The target is a GlcG/HbpS family heme-binding protein from Nitrobacter vulgaris, and the sequence shown may be one domain of it: MLSLLKARKIVDQATRRARELGVNISVAVCDNTGRLVALNQMDRSRGWEADRCSIGKAVAAAVSGLPSDRLMERLQRHGLRPISYVVPPRGQRGGLPVFQRGVVQGGCGVSGSATEAQDEECARAGIAAIEETIIESAPGGARSDIFIENRDVK
The binder is a 65-residue minibinder, and its starting sequence was: MDMEDLYFAKKLSEFAKKQIEKIKNILENDPEIDPLDREILKKLLKYYEKMVEKYEKLMHELFGN

In silico complex, binder last:
Amino acid sequence: MLSLLKARKIVDQATRRARELGVNISVAVCDNTGRLVALNQMDRSRGWEADRCSIGKAVAAAVSGLPSDRLMERLQRHGLRPISYVVPPRGQRGGLPVFQRGVVQGGCGVSGSATEAQDEECARAGIAAIEETIIESAPGGARSDIFIENRDVK
Amino acid sequence: MDMEDLYFAKKLSEFAKKQIEKIKNILENDPEIDPLDREILKKLLKYYEKMVEKYEKLMHELFGN
Repeated sequence: MLSLLKARKIVDQATRRARELGVNISVAVCDNTGRLVALNQMDRSRGWEADRCSIGKAVAAAVSGLPSDRLMERLQRHGLRPISYVVPPRGQRGGLPVFQRGVVQGGCGVSGSATEAQDEECARAGIAAIEETIIESAPGGARSDIFIENRDVK
Repeated sequence: MDMEDLYFAKKLSEFAKKQIEKIKNILENDPEIDPLDREILKKLLKYYEKMVEKYEKLMHELFGN
């Protein structure tokens, strides 16, 4: 299950990316059951129903394991509606699945950027904040952050 | 809970019920469906069924015996 701590890291990093791009977003993270875990709505986010749209994109990705626009393409082939009742005005791009150890644990959805590509870029940046890397740091090696308060370099 | 919140919950439940009906029909009647789409539709069905269940529990708590 996707923890609140990890969900907070995702939404905070997505928000940082939005600031770098000069856009104002809503970003949502849900777990693999579609339950909302974290949401950041920037003060100047003014997109149509950006909070609800971001949640819908997150749920779409979490449930399907696909980017939200890829899910929509498949749903349309079957005459099905978007997973959310509220339809994002700029399109369905901006939701990405959150994988942990190869398993979908949730979804991250962004709405309110100037373009769909920016929505997805913000979501990707957020997810990157918690992606496991192959860390081959010495196990049991003392972390340098523990030493920082006593470090006196001259 | 105000009437606007109840109206929205009702609309969500009605939307989910329509999707459930369509998804069940597809799963039962399309033997050549893409296997990935079949798995996705099964997950969507479960998601929508839980959404309807939440609404029905809410109604029972508010107006039930």

The site on the target combines helical residues (Trp48, Arg52, Val59, Val63, Ser64, Leu71, Arg74, Leu75, Arg77 and His78) with loop residues (Thr33, Gly34, Leu66 and the stretch from Gly79 to Val86). The binder met it with two helices. In helix 1, Phe8 contacted target Arg52, while Leu12, Phe15, Gln19, Lys22, Ile23 and Ile26 covered the target segment from His78 to Tyr85. In helix 2, Leu36 and Asp37 faced Arg74, and Ile40, Lys43, Leu44, Tyr47 and Tyr48 lay over Val59, Val63, Ser64, Leu66 and Ile83. All structures and binding outcomes described here came from a prediction model; none was measured in a laboratory.

The first mutant carried four substitutions: F15Y and I33L, L36V and Y48F. Phe15 had touched target Arg81 and Tyr85, Ile33 had touched His78, Leu36 had touched Arg74, and Tyr48 had touched Ile83. Predicted binding was greatly reduced, and the starting design remained the running best. The model gave no reliable placement for the new side chains, so the contacts cannot say which substitution did the harm.

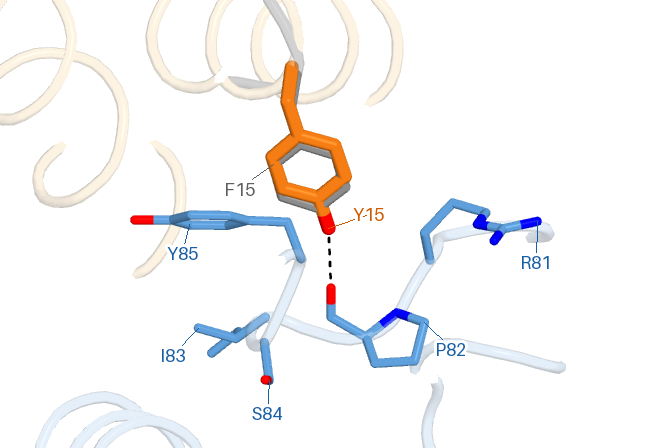
F15Y in the first mutant, with the old side chain in gray, the new one in orange and target residues Arg81 to Tyr85 in blue. Dashes in these pictures mark polar contacts in a single prediction; the text goes by what most predictions agree on, which may be fewer bonds.

The next mutant combined D37E and Y47F in helix 2. Asp37 had formed salt bridges with target Arg74 and Arg77 and a hydrogen bond to His78; Tyr47 had lain against Val59 and Val63. Predicted affinity was far lower, and the mutant was not carried forward. Again no dependable interface was modelled. Both changes were small, one adding length to an acid and the other removing a hydroxyl, and their effects cannot be separated.

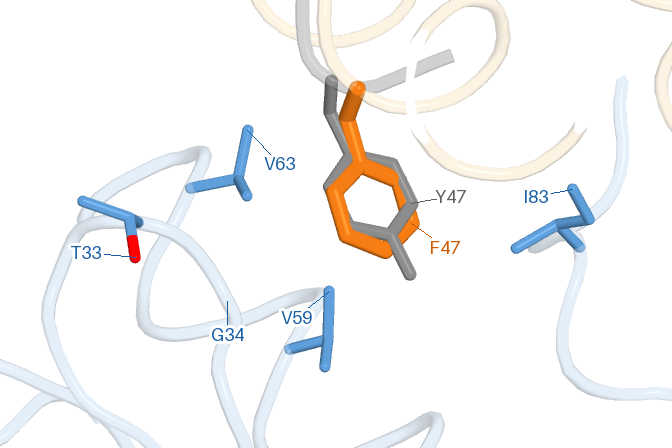
Y47F, shown with target residues Thr33, Gly34, Val59, Val63 and Ile83.

F15Y returned in the third mutant, now with Q19E. Phe15 still touched Arg81 and Tyr85, and Gln19 made a hydrogen bond to the backbone of Arg81. Predicted binding was improved, and this mutant became the running best. Tyr15 now reached Arg81, Pro82, Ser84 and Tyr85 and hydrogen-bonded to the backbone of Pro82. Glu19 kept the backbone hydrogen bond and added a salt bridge with Arg81. An acid facing an arginine probably helped, though the two changes were not tested apart.

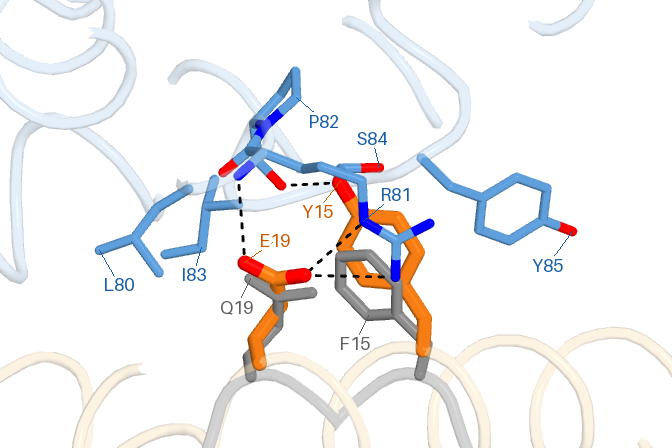
F15Y and Q19E beside target residues Leu80 to Tyr85.

L12D and Y15E followed, both in helix 1. Leu12 had rested on target Tyr85, and Tyr15 had made the broad set of contacts just described. Predicted affinity was lower, so the running best stood. Asp12 made only marginal contact with Tyr85, Glu15 kept Tyr85 alone, and the salt bridge between Glu19 and Arg81 was lost. Small acidic side chains likely offered too little surface to the tyrosine.

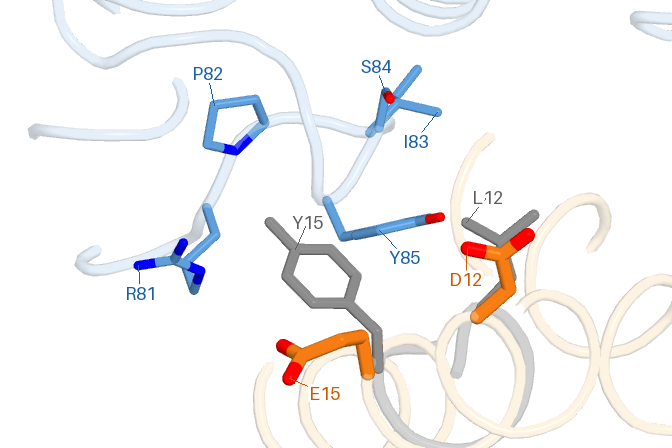
L12D and Y15E near target residues Arg81 to Tyr85.

Another mutant brought together Y15H, L36M, L44A and Y47F. Besides Tyr15, the residues replaced were Leu36, on target Arg74; Leu44, on Ile83; and Tyr47, on Val59, Val63 and Ile83. Predicted binding fell sharply, and nothing was kept. With no trustworthy pose, the cause stayed open, although L44A certainly removed nonpolar bulk.

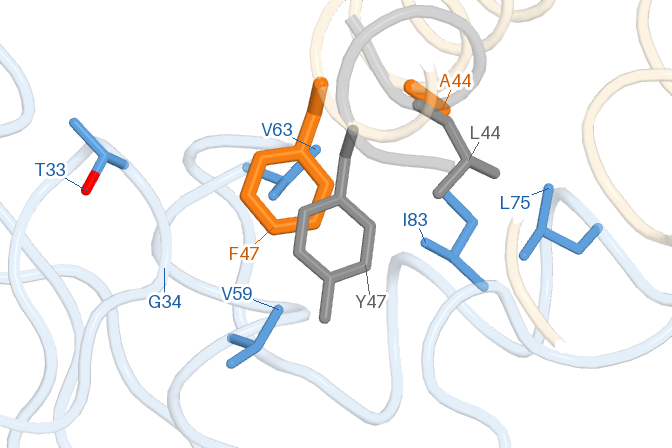
L44A and Y47F, with target residues Thr33, Gly34, Val59, Val63, Leu75 and Ile83.

Y15F was then paired with Y48L. Tyr15 had bonded to the backbone of Pro82, and Tyr48 to the backbone of Ile83, which it also covered. The outcome was a large drop in predicted binding, leaving the running best in place. Phe15 touched only Ile83, and Leu48 made slight contact with Ser84. Both replacements lacked a hydroxyl, so the loss of two polar contacts may have contributed.

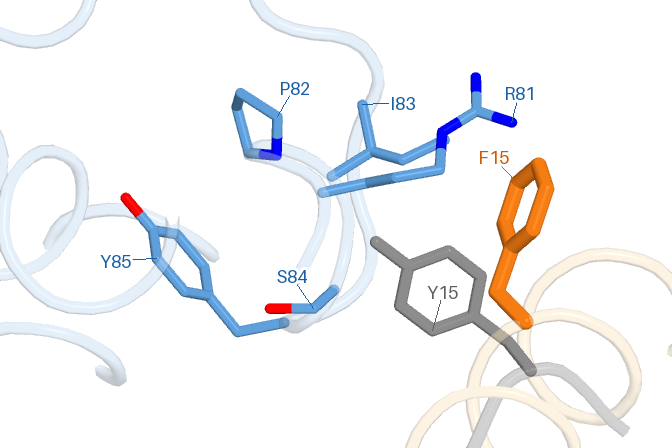
Y15F, with target residues Arg81 to Tyr85.

The same pair, Y15F and Y48L, came next with K11E and E19Q. Lys11 had lain against target Tyr85, and Glu19 had paired with Arg81. Predicted affinity was again much lower, and the mutant was set aside. Glu11 found no lasting contact, Phe15 met Arg81 and Ile83, Gln19 only grazed Leu80 and Arg81, and Leu48 still covered Ile83. Neutral Gln19 could not replace the salt bridge, a plausible part of the loss.

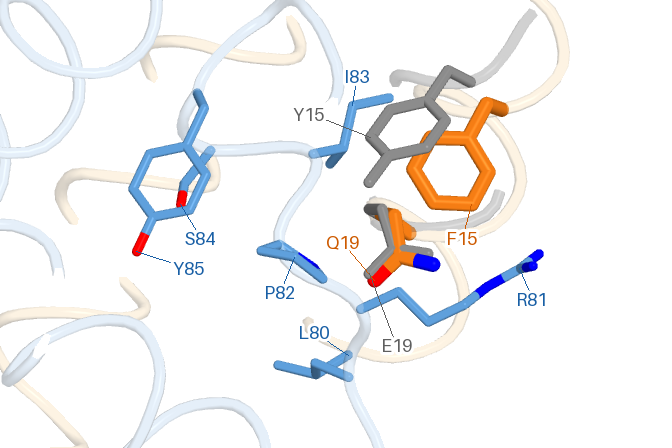
Y15F and E19Q alongside target residues Leu80 to Tyr85.

I33T and L41F formed the next mutant. Ile33 had touched target His78, and Leu41 had touched Leu80. Predicted binding was essentially unchanged, and the running best was retained. Thr33 still met His78, while Phe41 covered both His78 and Leu80. The larger aromatic ring probably allowed the wider contact, but a salt bridge between binder Asp5 and target Arg52 disappeared.

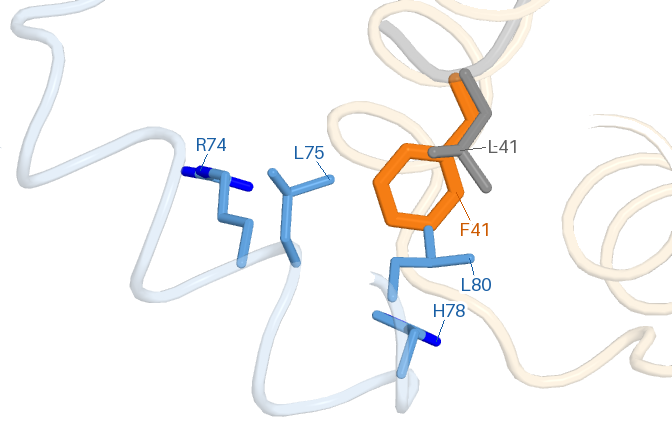
L41F against target residues Arg74, Leu75, His78 and Leu80.

Four substitutions came next: E4R, K11V, I23V and Y47E. Glu4 had made only slight contact with target Arg52, Lys11 had touched Tyr85, Ile23 had touched Leu80, and Tyr47 had covered Val59, Val63 and Ile83. Predicted binding was strongly reduced, with no change to the running best. The interface was not modelled reliably, but a charged Glu47 would be expected to suit that nonpolar patch poorly.

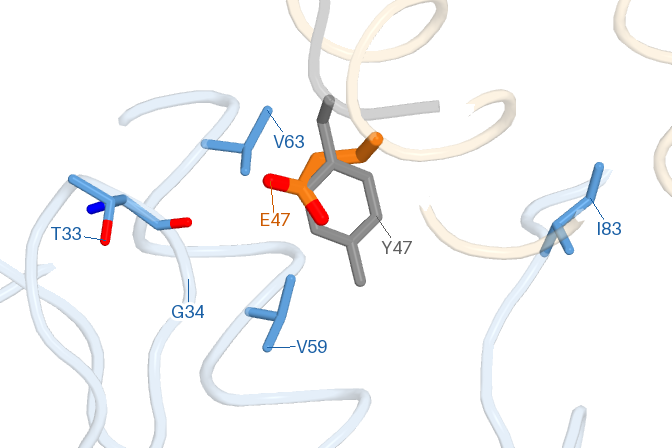
Y47E, with target residues Thr33, Gly34, Val59, Val63 and Ile83.

Y15N and E19K were introduced together in helix 1, replacing the tyrosine on the Arg81 to Tyr85 loop and the acid paired with Arg81. Predicted affinity dropped by a wide margin, and the previous design was kept. Asn15 made no steady contact and Lys19 scarcely met Arg81. Placing a positive charge opposite an arginine was probably unfavorable.

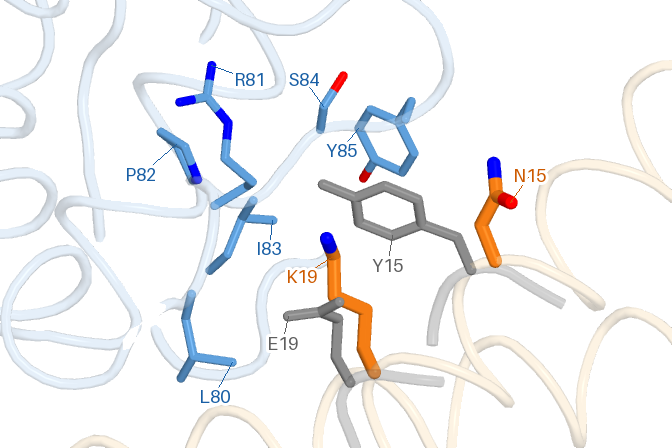
Y15N and E19K near target residues Leu80 to Tyr85.

A further mutant held L12D, Y15F, E19Q and L36E. The residues replaced had contacted target Tyr85, the Arg81 to Tyr85 loop, Arg81 and Arg74, respectively. Predicted binding was reduced, and the running best was unaffected. Phe15 retained much of its packing and Gln19 its backbone hydrogen bond, but the Arg81 salt bridge was gone. Glu36 gained a salt bridge with Arg74 while binder Asp34 lost its own, so the new charge pair may have brought little net benefit.

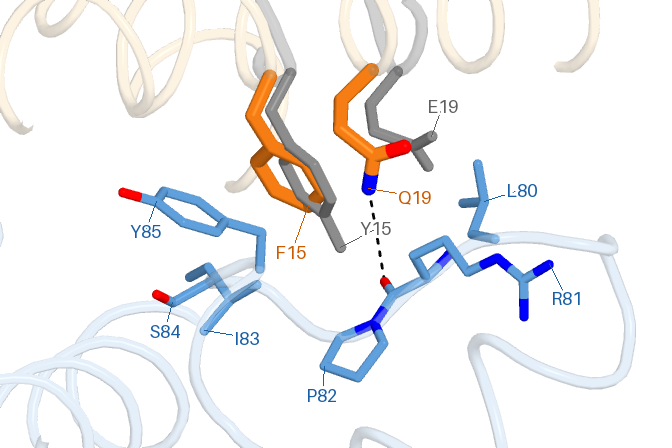
Y15F and E19Q in this combination, with target residues Leu80 to Tyr85.

E19D and K22R preserved the charge at both positions. Glu19 had paired with target Arg81, and Lys22 had covered Leu80 while lying close to Arg81. Even so, predicted binding was far weaker, and neither substitution was adopted. Asp19 kept the salt bridge but lost the backbone hydrogen bond, and Arg22 gained one to the backbone of His78. Tyr15 lost its bond to Pro82. The shorter acid may have fitted less well.

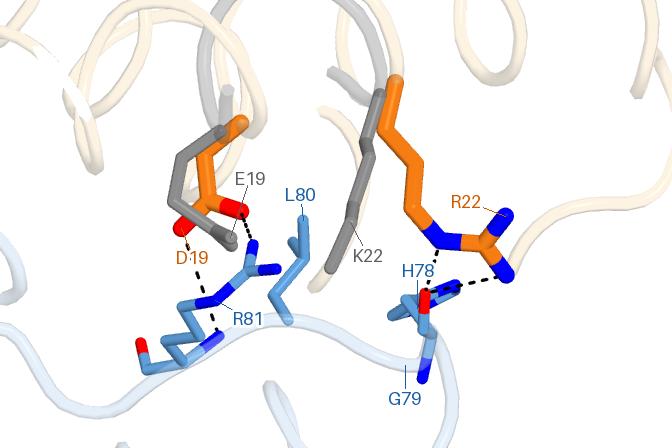
E19D and K22R beside target residues His78 to Arg81.

L41F appeared again, this time with A9R. Leu41 had touched target Leu80, and Ala9 had touched nothing steadily. Predicted binding was improved, and the pair was carried forward in a new running best. Phe41 again covered His78 and Leu80, whereas Arg9 made no steady contact. The added aromatic surface is a likely contributor, but the contacts do not explain what A9R did.

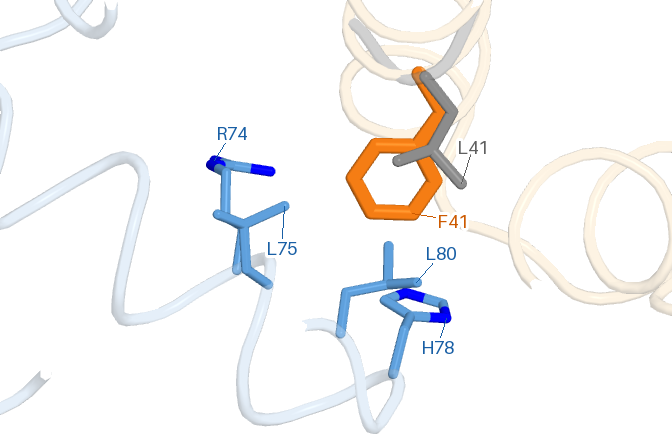
L41F with A9R present, shown with target residues Arg74, Leu75, His78 and Leu80.

The next mutant contained L12Q, K18E, K50R and N65L. Leu12 had rested on target Tyr85, Lys18 had only brushed Arg81, and Lys50 and Asn65 had no steady contact. Predicted affinity was higher, and all four substitutions entered the running best. Gln12 hydrogen-bonded to the backbones of Ile83 and Tyr85, Glu18 formed a salt bridge with Arg81, and Arg50 hydrogen-bonded to the backbone of Thr33. Leu65 remained without contact. The new polar and charged contacts probably helped, though their shares are unknown.

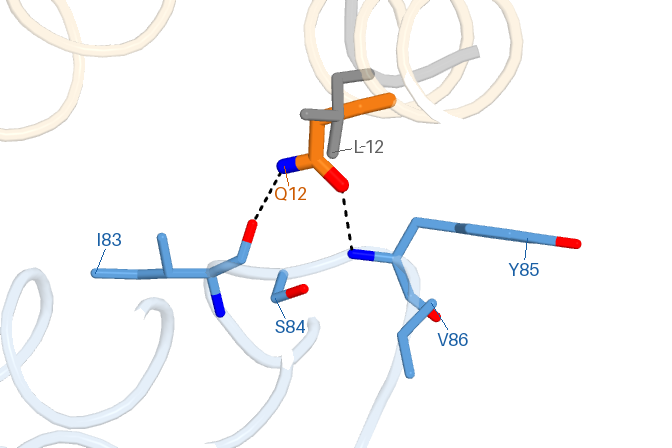
L12Q near target residues Ile83 to Val86.

K11A and E18L followed. Lys11 had lain on target Tyr85, and Glu18 had its salt bridge with Arg81. Predicted binding was reduced, and the running best was kept. Ala11 still touched Tyr85, but Leu18 barely met Arg81, and Gln12 lost both backbone hydrogen bonds. An uncharged Leu18 cannot pair with arginine, which may account for part of the decline.

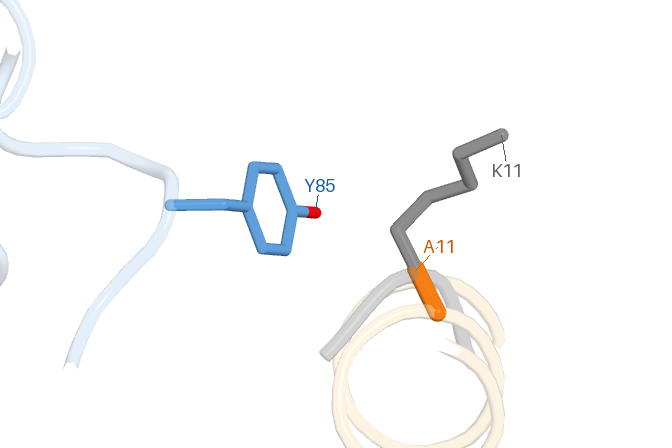
K11A beside target residue Tyr85.

The last mutant joined F8M, E19I, L36F and D37N. Phe8 had covered target Arg52, Tyr85 and Val86; Glu19 had paired with Arg81; Leu36 had touched Arg74; and Asp37 had paired with Arg74 and hydrogen-bonded to His78. Predicted affinity was much lower, and the running best stood. Met8 kept only Tyr85, Ile19 hardly touched Arg81, Phe36 shifted to Leu66, and Asn37 kept a hydrogen bond to Arg74 without the salt bridge. Losing two negative charges that faced arginines was probably costly.

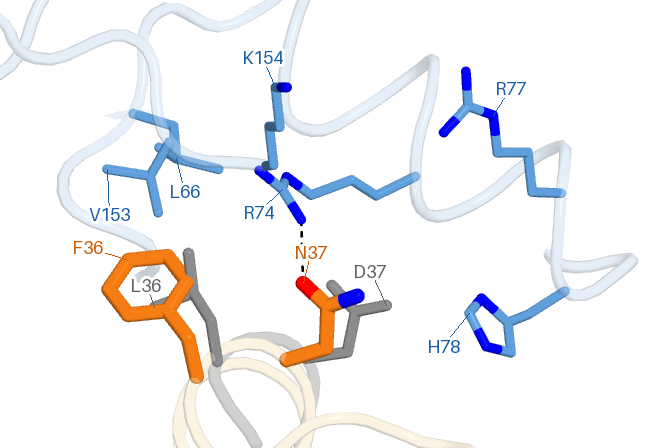
L36F and D37N, with target residues including Leu66, Arg74, Arg77 and His78.

The overall best was therefore the mutant that added L12Q, K18E, K50R and N65L to F15Y, Q19E, A9R and L41F. Its predicted binding was far better than that of the starting design, and its interface was modelled with confidence: MDMEDLYFRKKQSEYAKEEIEKIKNILENDPEIDPLDREIFKKLLKYYERMVEKYEKLMHELFGL

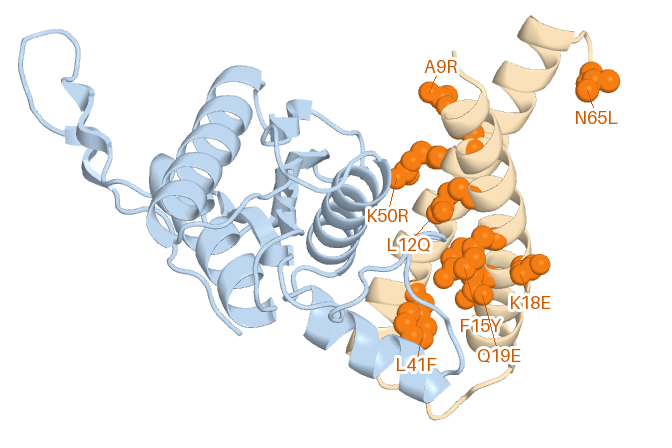
The whole complex, with the target in pale blue, the binder in pale orange and the side chains that differ from the start as orange spheres.

For this target, the predictions favored a helix 1 that reads the loop from Leu80 to Tyr85 with mixed chemistry. Position 15 was best served by a tyrosine, which combined aromatic packing with a hydrogen bond to the backbone of Pro82; Phe, Glu, His and Asn there all came in weaker mutants, though always with other changes. Position 19 called for Glu opposite Arg81. Gln, Lys, Asp and Ile each replaced it in mutants that lost predicted binding, again never alone. Glu18 offered a second acid for Arg81, and Gln12 suited the nearby backbone, whereas Asp12 appeared only in weaker mutants.

In helix 2, Asp37 faced Arg74 and His78, and neither Glu nor Asn held up there in the combinations tried. Leu36 is also best kept, since Val, Met, Glu and Phe all accompanied losses. Tyr47 and Tyr48 belong over Val59, Val63 and Ile83; every mutant that altered either was predicted to be much weaker. Phe41 is a reasonable choice over His78 and Leu80, having accompanied one unchanged result and one improvement. The main things to avoid are positive charge at position 19, acids in place of the aromatics at 15 and 47, and trimming of the tyrosines. Because no substitution was tested alone, each of these preferences would be worth checking singly.